Engineer: How does a binder cover a patch of nonpolar helical surface while also satisfying the arginines and lysines around it? That is the problem at this site on a Fido domain-containing protein from Corynebacterium.

The target sequence is: MTDCRDQSAEEALAEKLVEVACALNKRCGMRASHSRNGLQEYSGFSVHLEGLRSAIYAPLQIFFGQAAYDSPFERAAALIVNIAQGHHFGDGNKRTALHLGLFYLSMLGIKIDRPSDEAAAAWMQELVTSRIPRETTIINAGRKLRQWSAPTATT

The starting minibinder is: MRRRRSRIDERLWRRYRRLLRRQGPELSEDERILLDAFEELASSGSSSSEAAALFARYILRWFSA

Modelled complex:
Amino acid sequence: MTDCRDQSAEEALAEKLVEVACALNKRCGMRASHSRNGLQEYSGFSVHLEGLRSAIYAPLQIFFGQAAYDSPFERAAALIVNIAQGHHFGDGNKRTALHLGLFYLSMLGIKIDRPSDEAAAAWMQELVTSRIPRETTIINAGRKLRQWSAPTATT
Amino acid sequence: MRRRRSRIDERLWRRYRRLLRRQGPELSEDERILLDAFEELASSGSSSSEAAALFARYILRWFSA
């Protein structure tokens, strides 16, 4: 048994998220100073890929039949925080994190009415410079994502 | 079975193609990154049409917001 519950759905979701994150991160990681390190491009991508996989799989884990996060908004928030704070290049990591988290909610059929570009950028900056404990940051981010959402039935 | 998704996907593909026609200096950095990521997903052997279609739906909402 590879999964406690709907293992095929969870694994398929995680695989889609990894593929999308790799596409986003590859593009973001090729900006400016980070793309200048040939060794990092060559072998660093496999090391960065493993860190990225861990950041994506951890919020989706099911432990003794219990999800790490019950709310999809908290799972998306954990994805965002894990990737944004992952100590990759700052601009690329924030953009990858935001889009992956919102994409995750979109895959679940949750409509997000995001704020203006300025508000989104300010929010991501706040997440990566936060002095609040990580779990509290995730809870607060999940609440904000819920505030941005609309029920799928209204559409 | 997935008829609603197929119809939605067709509408999203038309809007996505329209956005591609408008590409150029008017695209923001985020828009360029999203479009490039979509094309990588769509051309990848590992990407299913479902993953690419779902991602296209996401980026169309991003451009529309």

Analyst: The binder lays its second and third helices across the site, presenting both nonpolar and acidic side chains. All structures and binding effects here are computed, so they are plausible estimates rather than measurements.

Engineer: What happens with A37V and A51L together?

Analyst: Binder Ala37, in helix 2, touches target Ala23 and Leu24, while binder Ala51, in helix 3, touches only target Lys16. Computed binding goes up, and this variant becomes the template, the design that further replacements are made on and compared with. Val37 adds target Arg27, and Leu51 spreads over target Lys16, Glu19, Val20 and Phe103. The larger side chains probably fill spare room, though neither can take the credit from this variant alone.

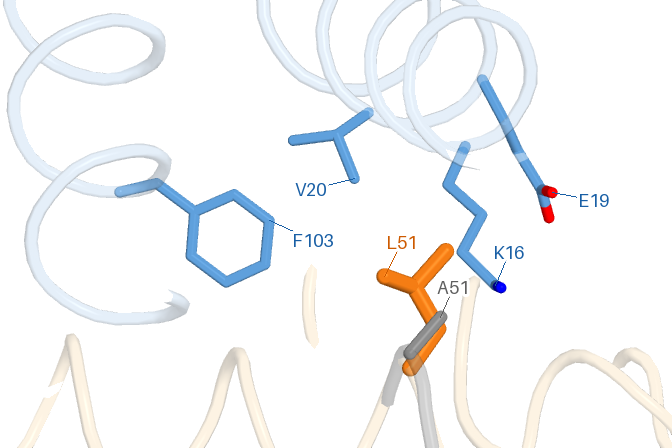
A51L is shown with target Lys16, Glu19, Val20 and Phe103, with the old side chain gray, the new one orange and target residues blue. Each close-up shows one of several predicted models, with close polar atoms joined by dashes; some don't hold up in repeat predictions, and the text doesn't count them.

Engineer: And D30H with A65L?

Analyst: Binder Asp30, in helix 2, forms a salt bridge with target Arg95 and lies against His99, close to the like charge of Asp117. The binder's terminal Ala65 grazes target Arg114. Predicted affinity is about the same, so the template stays. His30 gives up the salt bridge but hydrogen-bonds to target His99, which may be an even trade. Leu65 finds no lasting contact.

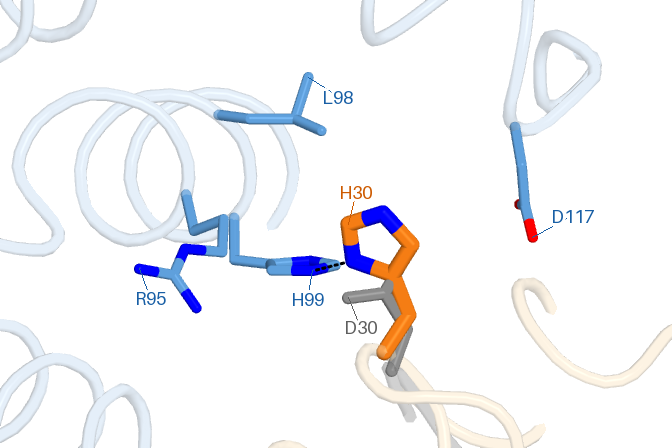
D30H is shown beside target Arg95, Leu98, His99 and Asp117.

Engineer: What about Y58I with W62E, in helix 3?

Analyst: Binder Tyr58 hydrogen-bonds to target His99 and rests on Leu102, Phe103 and Ser106. Binder Trp62 covers target His99, Leu102 and Arg114, with a backbone hydrogen bond to that arginine. The variant is predicted to bind far worse and is dropped. It cannot be placed reliably on the target, so its contacts are unknown. Removing both aromatic side chains probably strips away central packing, but their shares cannot be separated here.

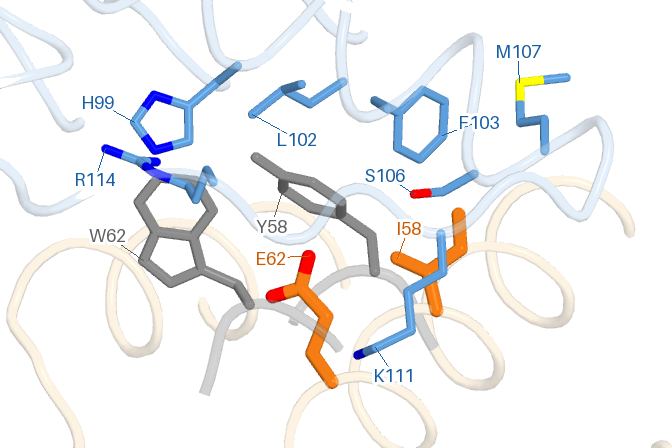
Y58I and W62E are shown with target residues including His99, Leu102, Phe103, Ser106 and Arg114.

Engineer: How does F55Y fare?

Analyst: Binder Phe55, in helix 3, sits against target Val20 and Phe103. The replacement is predicted to destabilize the complex, so phenylalanine stays. Tyr55 touches the same residues, while binder Asp30 loses target His99 and binder Glu29 gains a salt bridge with target Arg31. Those shifts give no clear explanation, but a hydroxyl may be costly to bury among nonpolar neighbors.

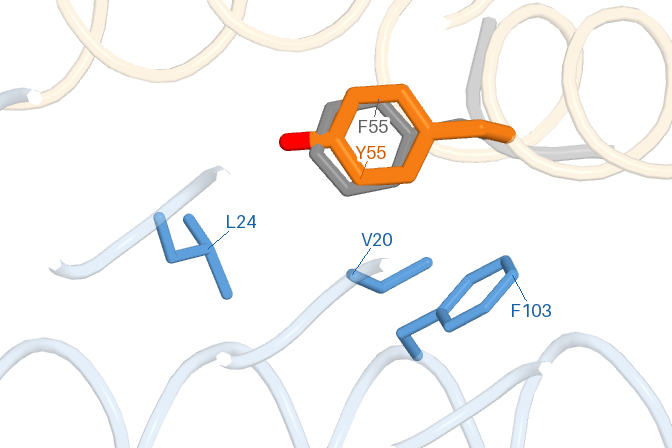
F55Y is shown near target Val20, Leu24 and Phe103.

Engineer: What do E40D and S44N do in helix 2?

Analyst: Binder Glu40 lies against target Ala23 and Arg27, forming a salt bridge with the latter, and binder Ser44 just brushes target Glu19. Computed binding is essentially unchanged, and neither is kept. Asp40 loses the packing but retains the salt bridge, while Asn44 has no regular partner. A shorter acid seems sufficient as long as the charges still pair.

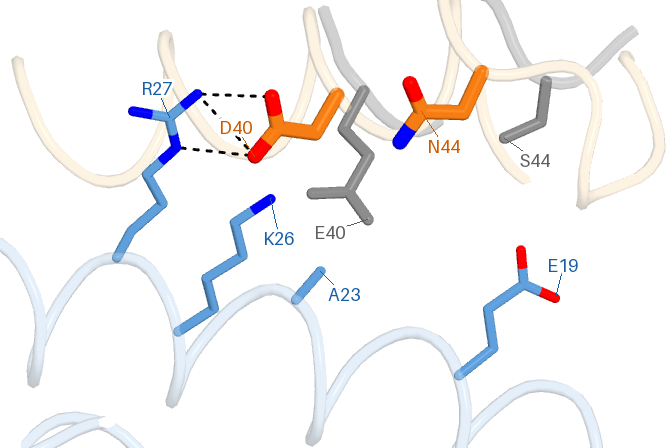
E40D and S44N are shown with target Glu19, Ala23, Lys26 and Arg27.

Engineer: And F55L?

Analyst: This replaces the binder ring that spans target Val20 and Phe103. Predicted affinity is lower, and the template stands. Leu55 reaches only Phe103. Taken with the tyrosine result, this suggests that the position needs both the reach of a ring and a wholly nonpolar side chain.

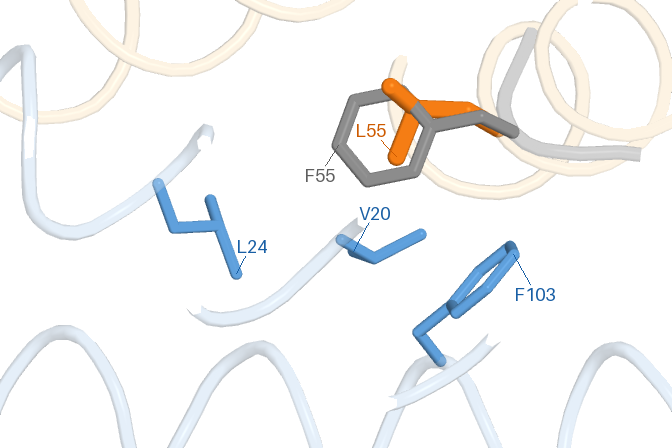
F55L is shown beside target Val20, Leu24 and Phe103.

Engineer: What does D30L do?

Analyst: It removes the binder acid that pairs with target Arg95 and touches His99. Computed binding goes down, so Asp30 remains. Leu30 still touches His99, but its position loses the salt bridge to Arg95, as does binder Glu29. Since the histidine variant also lacks this acid and holds level, the likely need is for a polar interaction, either a salt bridge or a hydrogen bond.

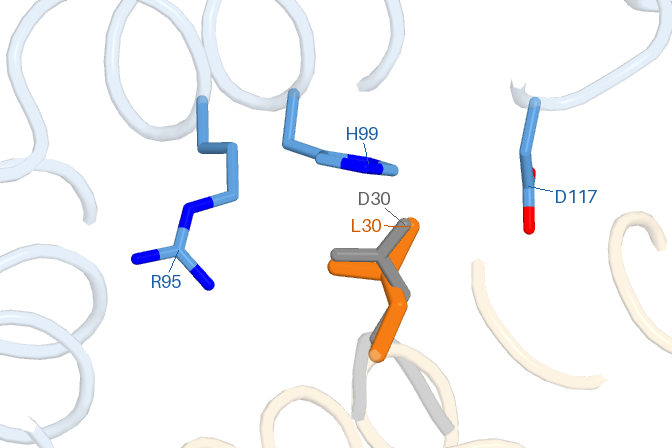
D30L is shown with target Arg95, His99 and Asp117.

Engineer: How about D36W?

Analyst: Binder Asp36, in helix 2, leans on target Arg27. The variant is inferior by the score and is set aside. Trp36 meets the same arginine and gains no other partner. An acid probably suits this positively charged edge better than a large ring with little to bury itself against.

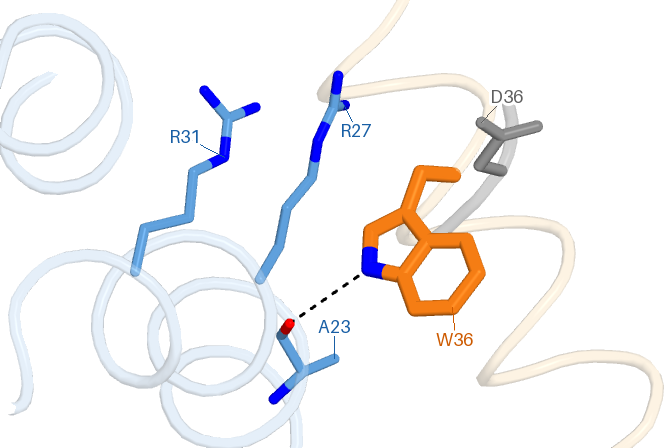
D36W is shown near target Ala23, Arg27 and Arg31.

Engineer: And I33R, a turn earlier on that helix?

Analyst: Binder Ile33 fits against target Arg27 and Cys28. Arginine is predicted to bind worse here, so isoleucine stays. Arg33 keeps those contacts and adds hydrogen bonds to the backbone of target Cys28 and Met30, but it approaches target Arg95, which loses its salt bridge with binder Glu29. Repulsion between the positive charges plausibly outweighs the new bonds.

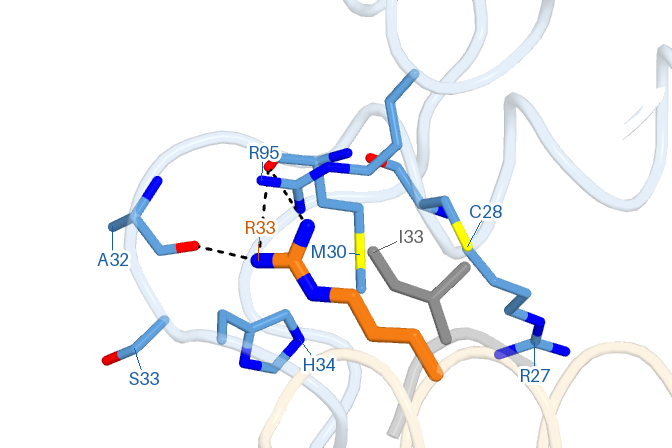
I33R is shown among target residues including Arg27, Cys28, Met30 and Arg95.

Engineer: What happens with Y58L alone?

Analyst: Binder Tyr58 supplies the hydrogen bond to target His99 and the ring over Leu102, Phe103 and Ser106. Predicted affinity is far lower, and the template keeps its tyrosine. No dependable binding arrangement emerges, even with binder Trp62 present. Nonpolar bulk alone apparently falls short, although this does not reveal whether the ring or its hydroxyl matters more.

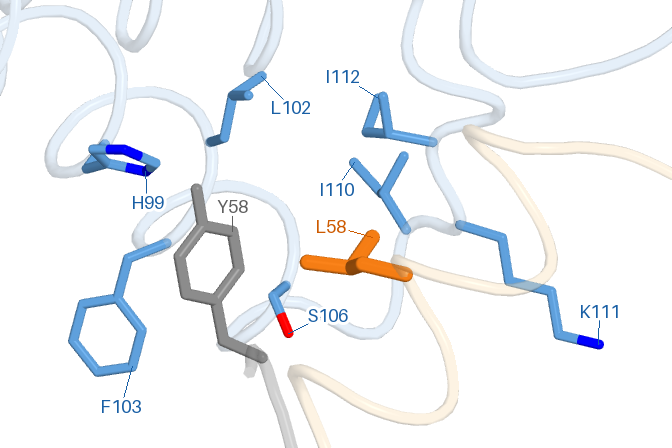
Y58L is overlaid on the template's pose, with target residues including His99, Leu102, Phe103 and Ser106.

Engineer: What about L51Q?

Analyst: Binder Leu51 spans target Lys16, Glu19, Val20 and Phe103. The replacement is predicted to destabilize the complex and is not kept. Gln51 touches Lys16 and hydrogen-bonds to Glu19, but loses Val20 and Phe103. Covering that nonpolar pair appears to be worth more than the added hydrogen bond.

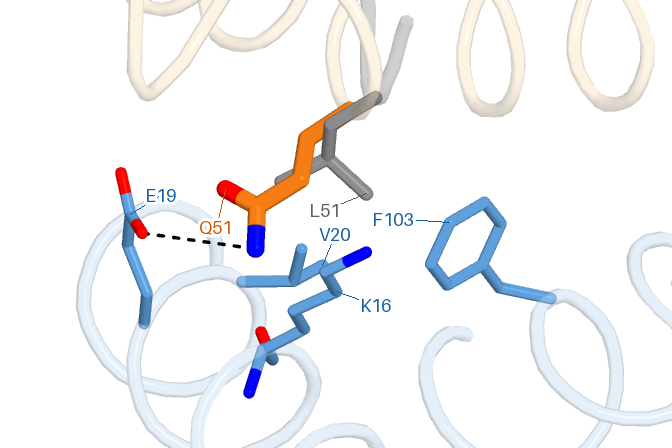
L51Q is shown with target Lys16, Glu19, Val20 and Phe103.

Engineer: And R32Q?

Analyst: Binder Arg32, in helix 2, sits near another positive charge, target Arg31. Computed binding holds about level, leaving the template as it is. Gln32 only skims that arginine. Any repulsion it relieves is probably small, perhaps because flexible side chains can turn toward water.

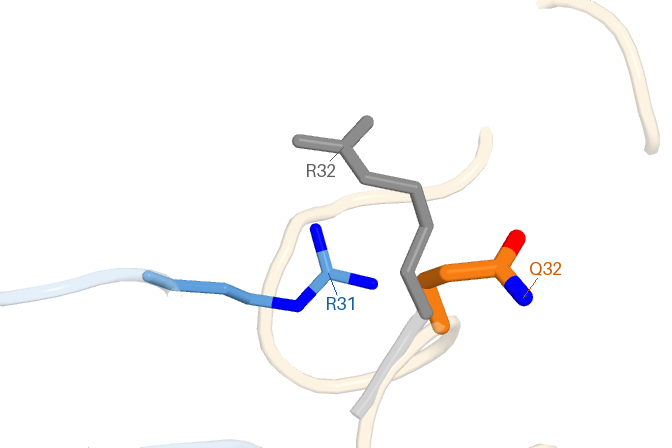
R32Q is shown beside target Arg31.

Engineer: How does E40V compare?

Analyst: Binder Glu40 contacts target Ala23 and pairs with the charge of Arg27. With valine, computed binding goes down, so glutamate remains. Val40 makes no persistent target contact. The aspartate variant keeps the salt bridge and holds level, which points to the lost charge pair as the likely cost.

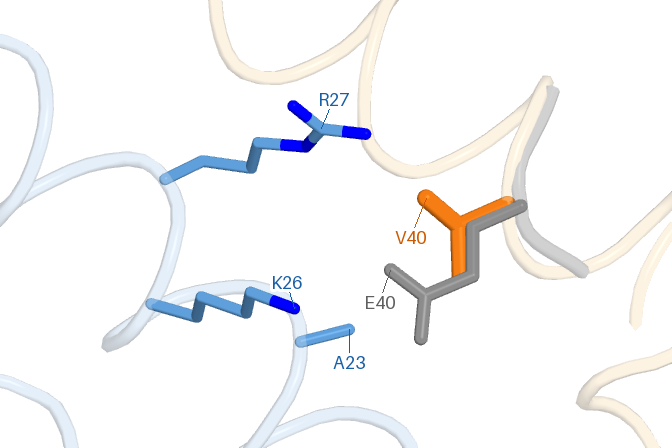
E40V is shown near target Ala23, Lys26 and Arg27.

Engineer: What does A56L do?

Analyst: Binder Ala56, in helix 3, has no regular contact with the target. The variant is superior by the score and becomes the template. Leu56 has no such contact either, so the interface does not explain the gain. Firmer packing within the binder is one possibility.

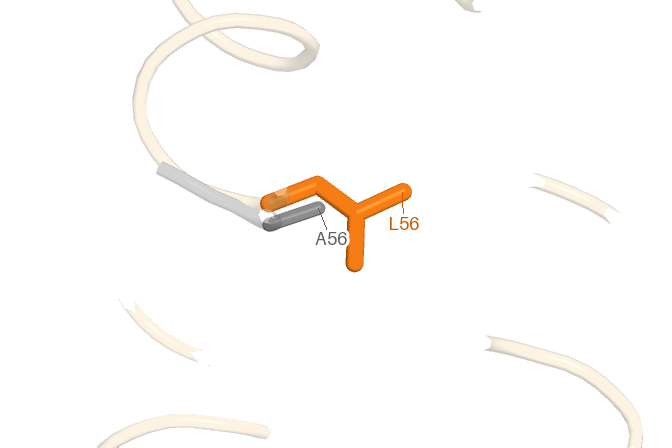
A56L is shown with no target residue near enough to draw.

Engineer: And A65Q?

Analyst: Ala65, in the binder's terminal loop, only just reaches target Arg114. Predicted affinity is higher, and Gln65 joins the template. It settles against that arginine. Leucine finds no lasting contact in the earlier paired variant, so a long polar side chain may suit this charged edge better than a nonpolar one.

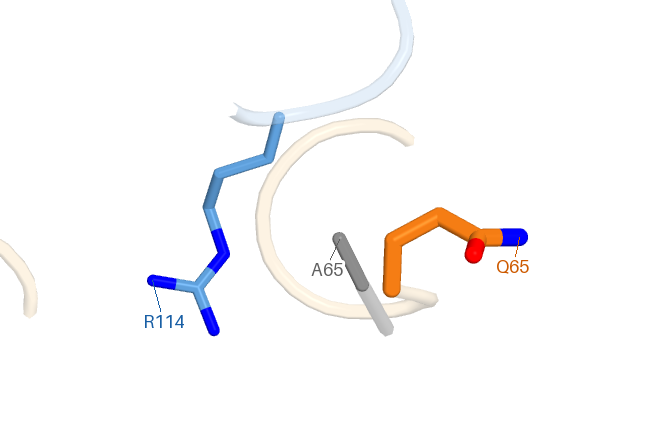
A65Q is shown with target Arg114.

Engineer: What about R7E?

Analyst: Arg7 lies in a loop near the binder's N terminus, without a consistent target partner. Predicted affinity hardly moves, and the template is retained. Glu7 has no partner either, so the reversed charge is presumably too remote to matter.

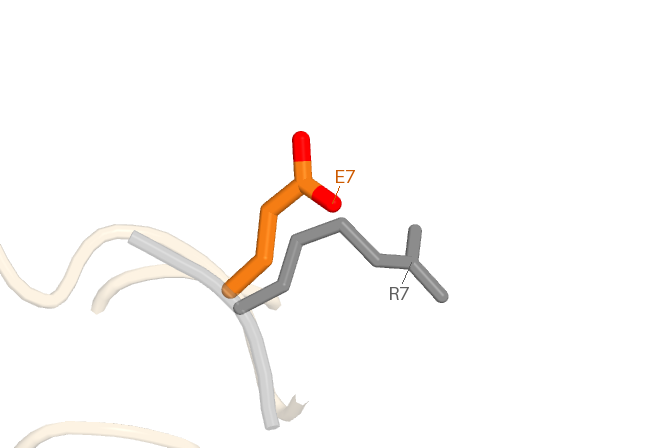
R7E is shown without target residues, as none lies close enough.

Engineer: And L54A?

Analyst: Binder Leu54, in helix 3, rests against target Phe103. The variant is about equal by the score, and leucine stays. Ala54 still touches Phe103, suggesting that the rest of the leucine contributes little.

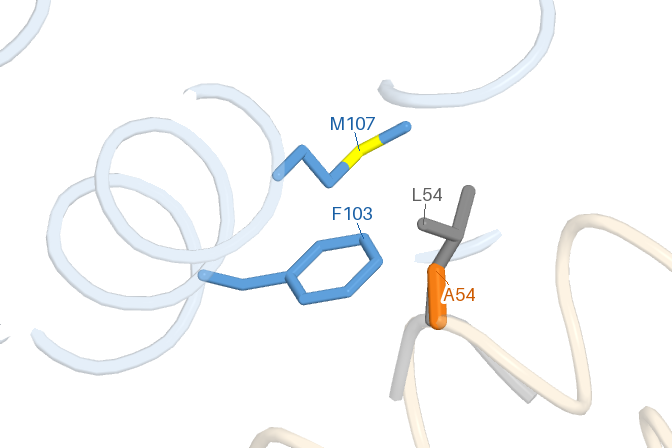
L54A is shown beside target Phe103 and Met107.

Engineer: Which design comes out best overall?

Analyst: The template carrying A37V, A51L, A56L and A65Q is predicted to bind far better than the start, with a confidently modelled interface.

Its sequence is: MRRRRSRIDERLWRRYRRLLRRQGPELSEDERILLDVFEELASSGSSSSELAALFLRYILRWFSQ

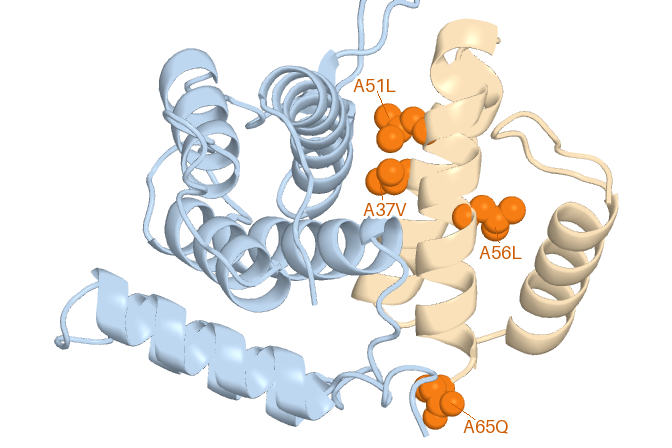
The whole final complex is shown with the target pale blue, the binder pale orange and the side chains that differ from the start as orange spheres.

Engineer: So what does this target want from a binder?

Analyst: The predictions favor an aromatic and nonpolar center on helix 3. Binder Tyr58 bonds to target His99 and covers Leu102, Phe103 and Ser106, while binder Phe55 and Leu51 cover target Val20 and Phe103. Binder Trp62 lies across target His99 and Arg114, though no variant isolates its contribution. On helix 2, binder Ile33 and Val37 extend the nonpolar face.

Around that center, they favor polar partners for the target's basic residues: an acid at binder position 40 and aspartate at 36 facing target Arg27, a side chain capable of polar bonding at 30 near target Arg95 and His99, and glutamine at 65 against target Arg114. Leucine at binder position 56 is favored for unclear reasons, while 7, 32 and 54 tolerate the replacements tried.

They disfavor aliphatic replacements for the rings at binder positions 55 and 58, polar groups at 51 or 55, a positive charge at 33, and hydrophobic side chains in place of the acids at 30, 36 and 40.